Client: The target is a dienelactone hydrolase domain-containing protein from the Terrabacteria group.

Target sequence: MQHTAKVAVMGYCMGGALTVLAAVHVSELDAAVCWYGVPPEAAGDTSTIAIPFQGHFALNDAFFPIDQADALEAKLEAGNVTYECYRYEAQHAFGNENNDIYDPVATQQAWERSLAFLSTHLLANPTANP

Starting minibinder: QKLAKFFIFKFIQNGISIEEKVDVNSKEFQEVLKKVSPKVRKILLKLKKLFDKYYPDAEDIFIEIIKEV

Computed backbone of the complex, before any changes:
Amino acid sequence: MQHTAKVAVMGYCMGGALTVLAAVHVSELDAAVCWYGVPPEAAGDTSTIAIPFQGHFALNDAFFPIDQADALEAKLEAGNVTYECYRYEAQHAFGNENNDIYDPVATQQAWERSLAFLSTHLLANPTANP
Amino acid sequence: QKLAKFFIFKFIQNGISIEEKVDVNSKEFQEVLKKVSPKVRKILLKLKKLFDKYYPDAEDIFIEIIKEV
């Protein structure tokens, strides 16, 4: 017997911010991964997120200052959300290889963590999916 | 027209990903909506509503939809 196919979203920058909003508002999602984006607090209550969430944030982010990621994580903690948040010594959009600020080391780490997280929550235990 | 919001579909199976980029304002997106499961369709429509509500003037927003196959 097959379980329902799982679906996640992953987004970067403004797409990352939208991914956080998706985690709040799109109940059909099974997991979300956000890269260096934080939506306005008024757009959704992230303490209500009911799916696994993973965030990757840049310590030197000029567009989404790290205090915004700190506030987001505090809301996730307050809501007992299943989450992981990682911070990198990098600038906004460190994962964009077409940008002068591209950081291949931070990108490699974030990508490996993203794949491991998605494998855990989408490609789940074979015994749970006969 | 160069101003668009995109979904990138990724399918992860045995460590292999397949990517397809689809403009949410295109005929291709409407065809994608017809082909996907009801669950994915609801997700795509809700994501498009969030795009339109919170980022109406933004260009080149990319979100990857990752589906277990």

Consultant: All structures and effects on binding here come from computed models of the complex, not from measurements.

Client: What does p.Lys10Arg + p.Ile61Val do to the binder?

Consultant: Lys10, in the first strand, only grazes target Trp111, while Ile61, in the third, rests against target Met14. The pair is predicted to be tolerated, without a gain, so the starting design stays. Arg10 remains peripheral, and Val61 meets target Leu18 instead, trading one hydrophobic contact for another.

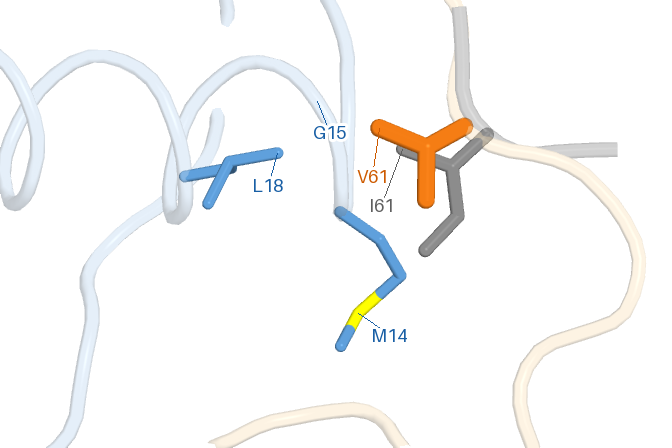
The p.Ile61Val change beside target Met14, Gly15 and Leu18, with the old side chain gray, the new one orange and target residues blue. Here and below, any dashes link polar atoms that lie close in one sampled model; the description keeps to bonds found in a majority of the models.

Client: And p.Phe51Lys + p.Ile63Asn + p.Lys67Ile?

Consultant: Phe51, in the second helix, and Ile63 both contact target Leu18, with Ile63 also reaching target Val9; Lys67 is marginal. This mutant scores level with the start and is set aside. Lys51 still meets Leu18, Ile67 gains target Val7, and Asn63 hydrogen-bonds to target Thr19 and the backbone of Met10 and Gly15. Those bonds may compensate for lost hydrophobic contact.

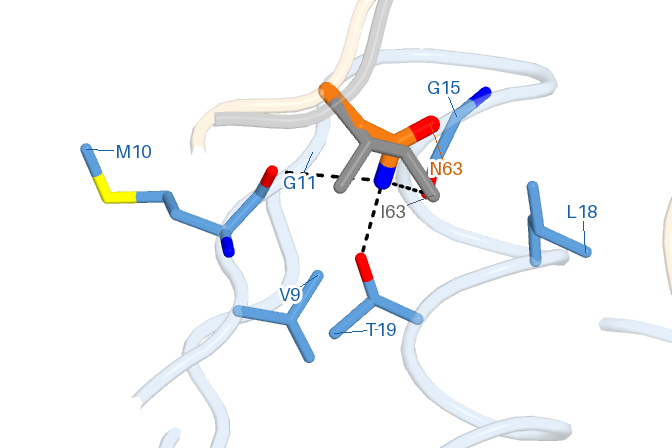
The p.Ile63Asn change among target Val9, Met10, Gly15, Leu18 and Thr19.

Client: What about p.Glu64Ile + p.Ile65Trp + p.Ile66Val?

Consultant: Glu64 and Ile66 form backbone hydrogen bonds with target Met10 and Ala8, pairing the third strand with a target strand. Glu64 also bonds to target Tyr12, Ile66 contacts target Leu118 and Leu122, and Ile65 contributes little. The mutant is expected to be a weaker binder and is dropped. All three new residues only skim the target, and both backbone links disappear, so loosened strand pairing is the likely cause.

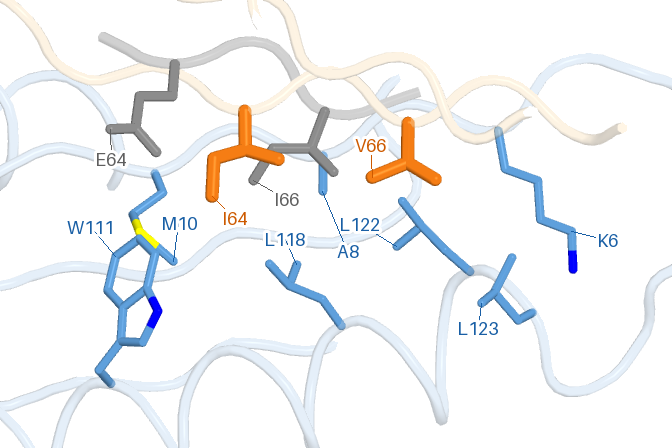
The p.Ile66Val and p.Glu64Ile changes near target Ala8, Met10, Leu118 and Leu122.

Client: How does p.Asp60Glu + p.Ile61Val fare?

Consultant: Asp60 makes no lasting contact, and Ile61 lies against target Met14. Together the changes score above the start, giving the best design so far. Val61 keeps Met14 and binder Phe62 gains target Tyr12, perhaps because the strand settles differently. Glu60 stays off the target, and valine brought no gain alongside Arg10, so neither change earns sole credit.

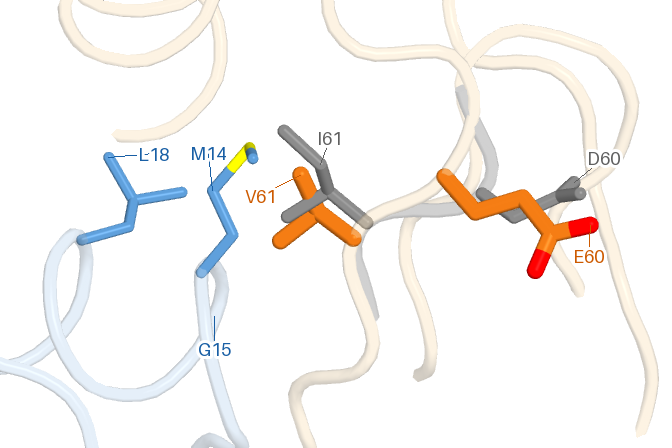
The p.Ile61Val and p.Asp60Glu changes, with target Met14, Gly15 and Leu18.

Client: Suppose we add p.Ser37Ala + p.Leu47Met + p.Ile65Leu + p.Glu68Leu.

Consultant: Ser37 is off the interface and Ile65 at its fringe. Leu47 touches target Leu18, and Glu68 pairs with the backbone of target Lys6. The set is predicted to be neutral and is not kept. Met47 additionally reaches target Val9 and Ala22, while Leu68 loses the backbone pairing but contacts target Leu122 and Leu123. Gains and losses may cancel.

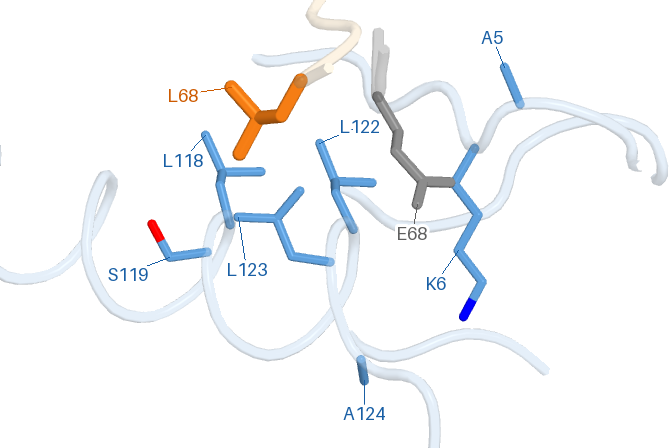
The p.Glu68Leu change near target Lys6, Leu122 and Leu123.

Client: What happens with p.Ile43Leu + p.Ile63Arg?

Consultant: Ile43, in the second helix, nestles among target Val7, Val26, Glu28 and Leu29. Ile63 lies over target Gly11 and Gly15. This mutant scores far below the best design so far and is discarded. The binder docks differently, with Leu43 keeping similar neighbors but Arg63 losing its hold. A long, charged side chain probably fits poorly in that close space, though the changes are not separated.

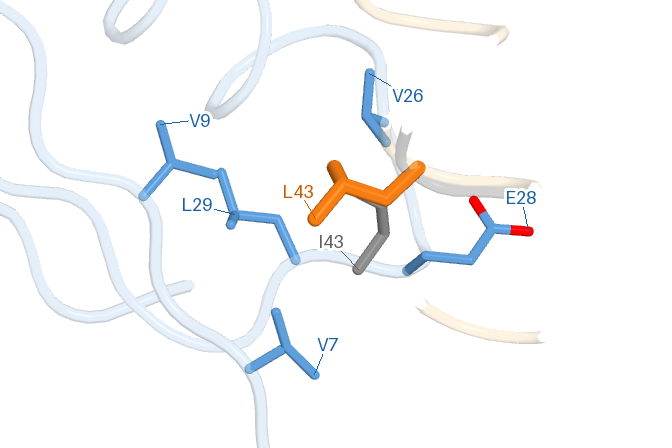
The p.Ile43Leu change among target Val7, Val9, Val26, Glu28 and Leu29.

Client: And p.Leu47Phe + p.Tyr55Leu + p.Ala58Gly + p.Ile66Trp?

Consultant: Leu47 meets target Leu18, loop residues Tyr55 and Ala58 meet target Met14, and Ile66 contacts target Met10, Leu118 and Leu122. The predicted effect is negligible, so nothing carries forward. Phe47 spreads to target Val9, Thr19 and Ala22, and Trp66 reaches target Trp111 and Leu115 with its backbone pairing intact. Both sites seem to accept bulk, but the loop largely releases Met14, possibly offsetting any benefit.

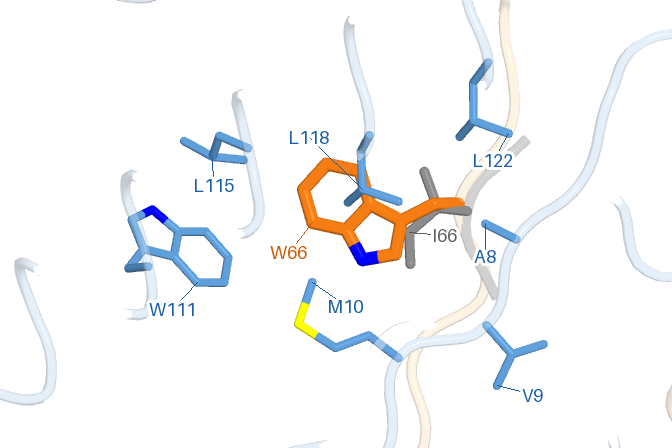
The p.Ile66Trp change with target Ala8, Met10, Trp111, Leu115 and Leu118.

Client: How about p.Phe6Met + p.Ser37Asp + p.Glu64Asp?

Consultant: Of these, only Glu64 engages the target, at Tyr12 and the Met10 backbone. The mutant scores about the same and is left aside. Asp64 preserves both interactions, suggesting that a shorter acid suffices, and the other two positions remain out of contact.

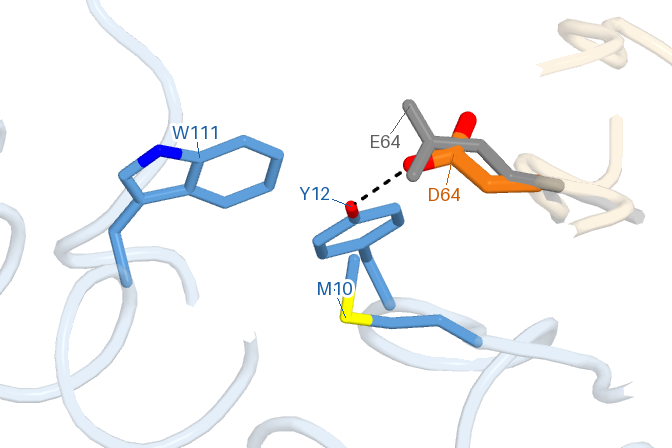
The p.Glu64Asp change beside target Met10, Tyr12 and Trp111.

Client: What do you make of p.Ile63Asn + p.Glu64Asn + p.Lys67Ile?

Consultant: Ile63 covers target Gly11 and Gly15, Glu64 bonds to target Met10 and Tyr12, and Lys67 hardly engages. The combination is predicted to be tolerated, with no advantage to keep. Asn63 now pairs with target Tyr12 and Ile67 with target Ala8, while Asn64 bonds to target Thr19 and the Met10 and Gly15 backbone. The strand appears to slide by one residue and find a comparable pairing.

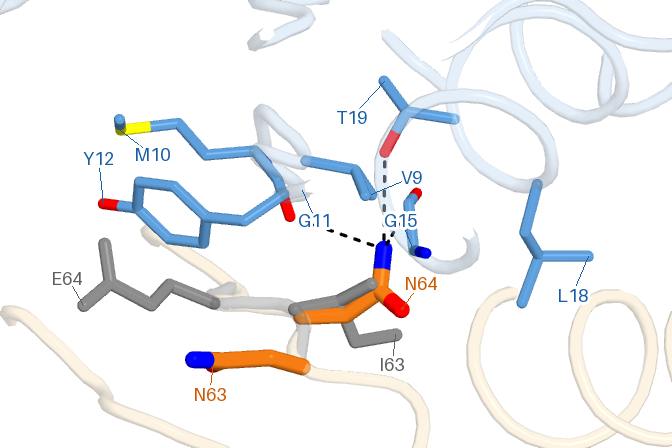
The p.Glu64Asn and p.Ile63Asn changes near target Met10, Tyr12, Gly15 and Thr19.

Client: And p.Lys2Glu + p.Phe62Gln + p.Glu64Gly?

Consultant: Lys2 is off the interface. Phe62 and Glu64 pair with the backbone of target Tyr12 and Met10, respectively, and both touch Tyr12. Predicted binding is essentially unchanged, and the best design so far stands. Gln62 and Gly64 retain the pairing, although Gly64 loses Tyr12. The backbone seems to matter more here than these side chains.

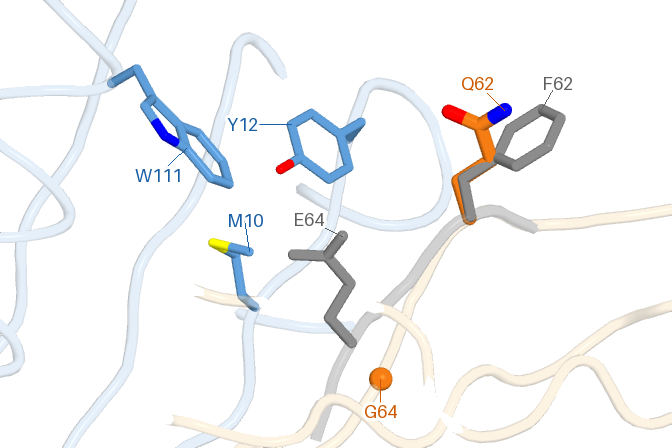
The p.Glu64Gly and p.Phe62Gln changes with target Met10, Tyr12 and Trp111.

Client: What comes of p.Tyr55Phe + p.Phe62Tyr + p.Lys67Glu?

Consultant: Tyr55 contacts only target Met14, Phe62 pairs with target Tyr12, and Lys67 brushes target Ala5, Lys6 and Val7. These changes are predicted to be advantageous, and all carry forward. Phe55 contacts target Met14, Ala17, Leu18 and Leu21, Tyr62 keeps the pairing, and Glu67 settles against Ala5 and Val7. Removing the hydroxyl plausibly suits the ring to this nonpolar helix face, though Glu67 may also help.

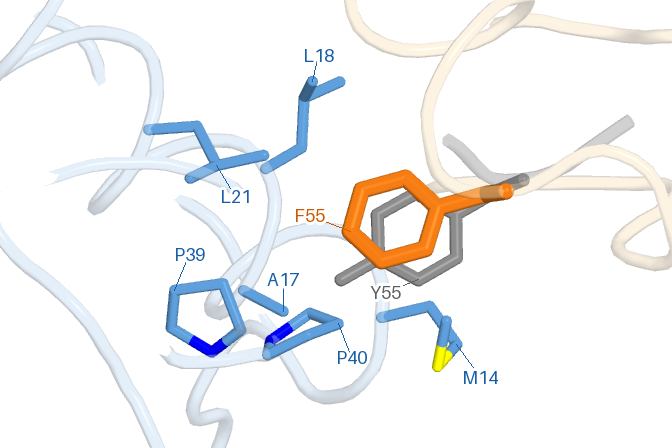
The p.Tyr55Phe change against target Met14, Ala17, Leu18 and Leu21.

Client: Now consider p.Lys46Phe + p.Val61Gly + p.Tyr62Met + p.Ile66Met.

Consultant: Lys46 forms a salt bridge with target Glu28, Val61 covers target Met14 and Gly15, and Tyr62 and Ile66 pair with the target strand. The mutant scores below the best design so far and is dropped. Both methionines keep the pairing, although Met66 trades target Leu122 for Met10. Phe46 loses the salt bridge and Gly61 loses Met14, either of which could account for the decline.

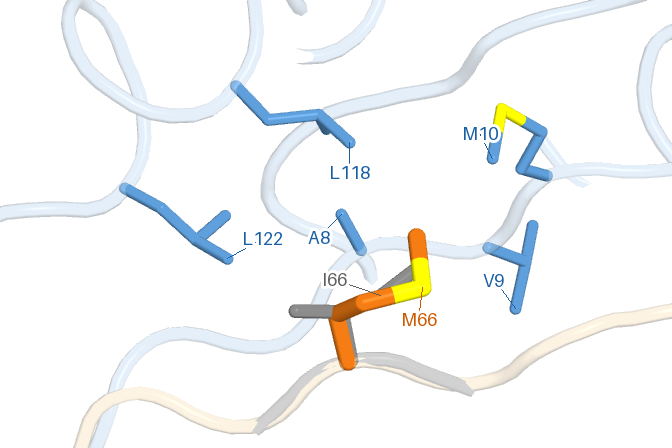
The p.Ile66Met change near target Ala8, Met10, Leu118 and Leu122.

Client: And p.Val40Leu + p.Phe55Arg + p.Glu64Lys?

Consultant: Val40 touches target Val7, Phe55 covers the target helix from Met14 to Leu21, and Glu64 bonds to target Met10 and Tyr12. This is expected to be a much weaker binder and is not kept. Lys64 retains those contacts, but Leu40 only grazes Val7 and Arg55 keeps just Met14. Replacing a ring with a charge on that hydrophobic patch is the leading suspect.

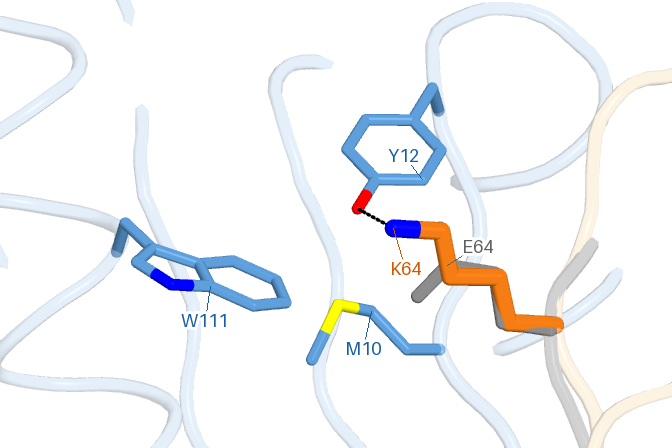
The p.Glu64Lys change beside target Met10, Tyr12 and Trp111.

Client: How does p.Gln13Arg + p.Tyr62Asp + p.Ile63Leu + p.Glu68Val compare?

Consultant: Gln13 is out of contact, Tyr62 pairs with target Tyr12, Ile63 touches target Gly15, and Glu68 pairs with target Lys6 beside Leu122. The mutant scores higher and becomes the best design so far. Both pairings survive, and Val68 adds target Leu123. Binder Val61 and Ile65 also gain target Leu18 and Val9, respectively. Better hydrophobic contact along the strand may be responsible, but no single change is isolated.

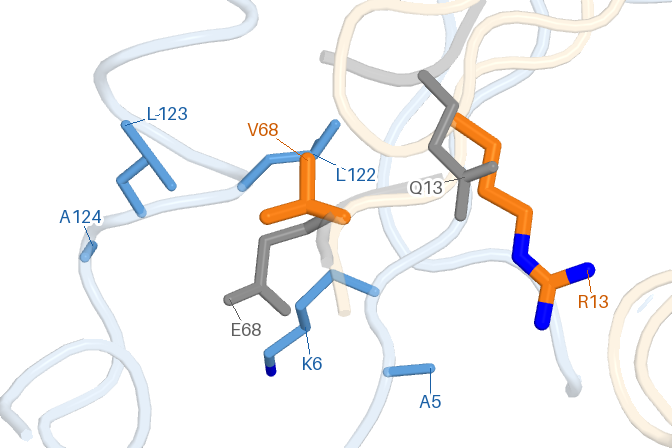
The p.Glu68Val and p.Gln13Arg changes, with target Lys6, Leu122 and Leu123.

Client: What about p.Lys39Ser + p.Val40Ile + p.Phe55Leu?

Consultant: Lys39 forms a salt bridge with target Asp30 and a hydrogen bond to the target Ala5 backbone. Val40 meets target Val7, and Phe55 covers its helical patch. The set is predicted to be damaging and is discarded. Ile40 keeps Val7, but Ser39 loses its contacts and Leu55 misses target Ala17 and Leu21. Both shorter replacements probably lack reach; leucine's earlier tolerance at 55 was relative to tyrosine.

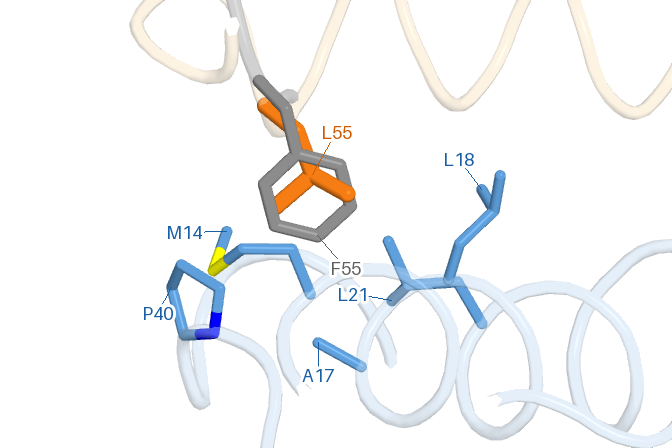
The p.Phe55Leu change near target Met14, Ala17, Leu18 and Leu21.

Client: And p.Ala4Pro + p.Ala58Val + p.Val69Asp?

Consultant: Neither alanine holds a contact, and terminal Val69 just brushes target Ala5. The mutant scores on a par with the best design so far, which stays. Val58 picks up target Met14, apparently to little effect, and Asp69 remains peripheral.

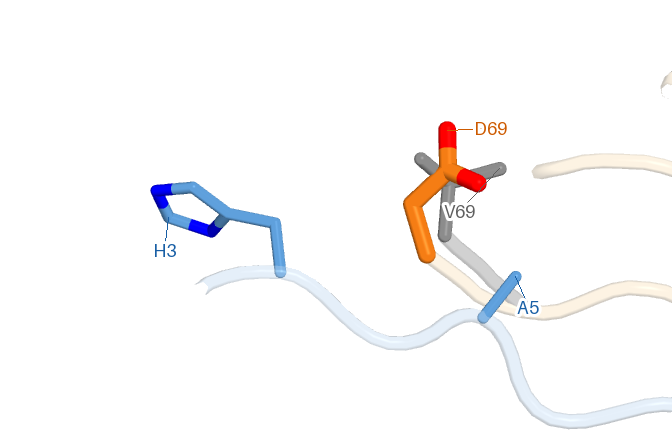
The p.Val69Asp change near target His3 and Ala5.

Client: What is the prediction for p.Phe9Leu + p.Phe11Ile + p.Val69Asp?

Consultant: Both phenylalanines sit in the first strand, off the interface, and Val69 skims target Ala5. This mutant is expected to be a stronger binder, and all three changes are kept. The contacts, essentially unchanged, do not explain why. Since Asp69 also appears in the preceding neutral mutant, an effect of Leu9 and Ile11 on the binder's own fold is one possibility.

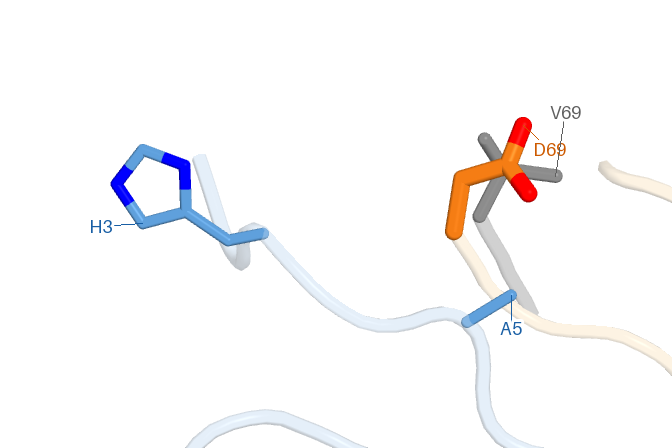
The p.Val69Asp change with target His3 and Ala5.

Client: How about p.Val40Ile + p.Asp62Glu + p.Leu63Asp?

Consultant: Val40 touches target Val7, Asp62 pairs with target Tyr12, and Leu63 lies against target Gly15 and Leu18. The combination is predicted to be severely damaging and is dropped. Ile40 keeps Val7, but Glu62 loses the pairing, and Asp63 gives up Leu18 while bonding to target Thr19. Since neutral asparagine is tolerated at 63, burying a charge is a likely problem.

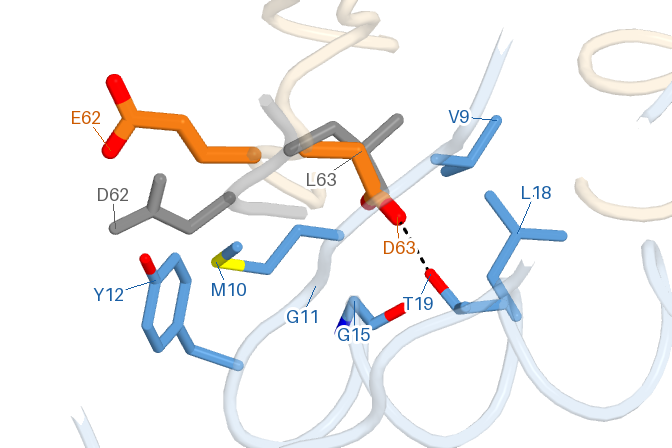
The p.Leu63Asp and p.Asp62Glu changes among target Val9, Tyr12, Gly15, Leu18 and Thr19.

Client: And p.Lys42Leu + p.Tyr54Phe?

Consultant: In the second helix, Lys42 leans on target Glu28, and Tyr54 on target Leu21 and Ala43. The pair is predicted to be tolerated, without improvement, and is not adopted. Both replacements keep those neighbors, suggesting that neither this charge nor this hydroxyl is essential.

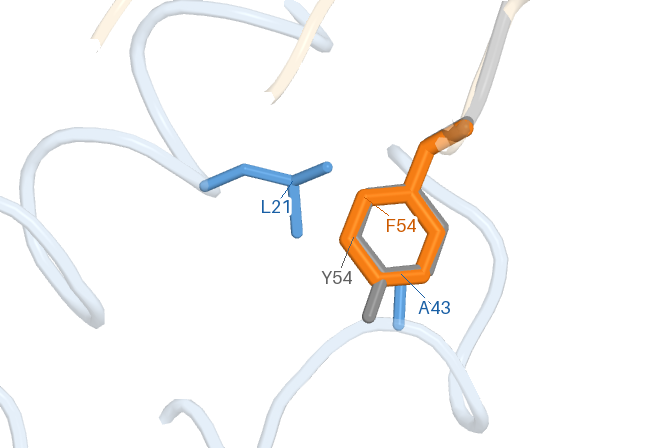
The p.Tyr54Phe change beside target Leu21 and Ala43.

Client: Which design is best overall?

Consultant: The one completed by p.Phe9Leu + p.Phe11Ile + p.Val69Asp. It scores far above the start, and its interface is modelled with confidence.

Final sequence: QKLAKFFILKIIRNGISIEEKVDVNSKEFQEVLKKVSPKVRKILLKLKKLFDKYFPDAEEVDLEIIEVD

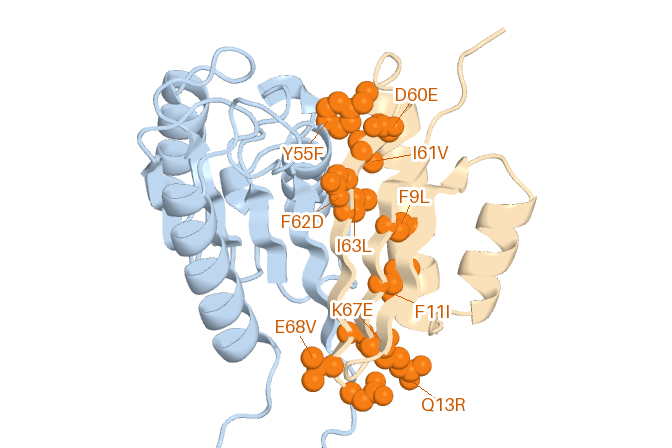
The final complex, with the target pale blue, the binder pale orange and side chains that differ from the start as orange spheres.

Client: So what does this target want from a binder?

Consultant: The predictions favor a strand whose positions 62, 64, 66 and 68 pair with the backbone of target Tyr12, Met10, Ala8 and Lys6. Side chains at 62 and 64 can vary considerably, while hydrophobic ones at 66 and 68 suit target Leu122 and its neighbors.

They also favor nonpolar cover for the target helix from Met14 to Leu21: phenylalanine at binder position 55, valine at 61, an uncharged residue such as leucine at 63, leucine at 47 and a ring at 54. Binder Val40 and Ile43 cover target Val7, with Lys39 and Lys46 forming salt bridges to target Asp30 and Glu28.

Although changes always come in groups, the lower-scoring mutants suggest avoiding charge at 55 or 63, glycine at 61, loss of either salt bridge and disrupted strand pairing. Enlarging Val40 also appears only in mutants predicted to bind more weakly.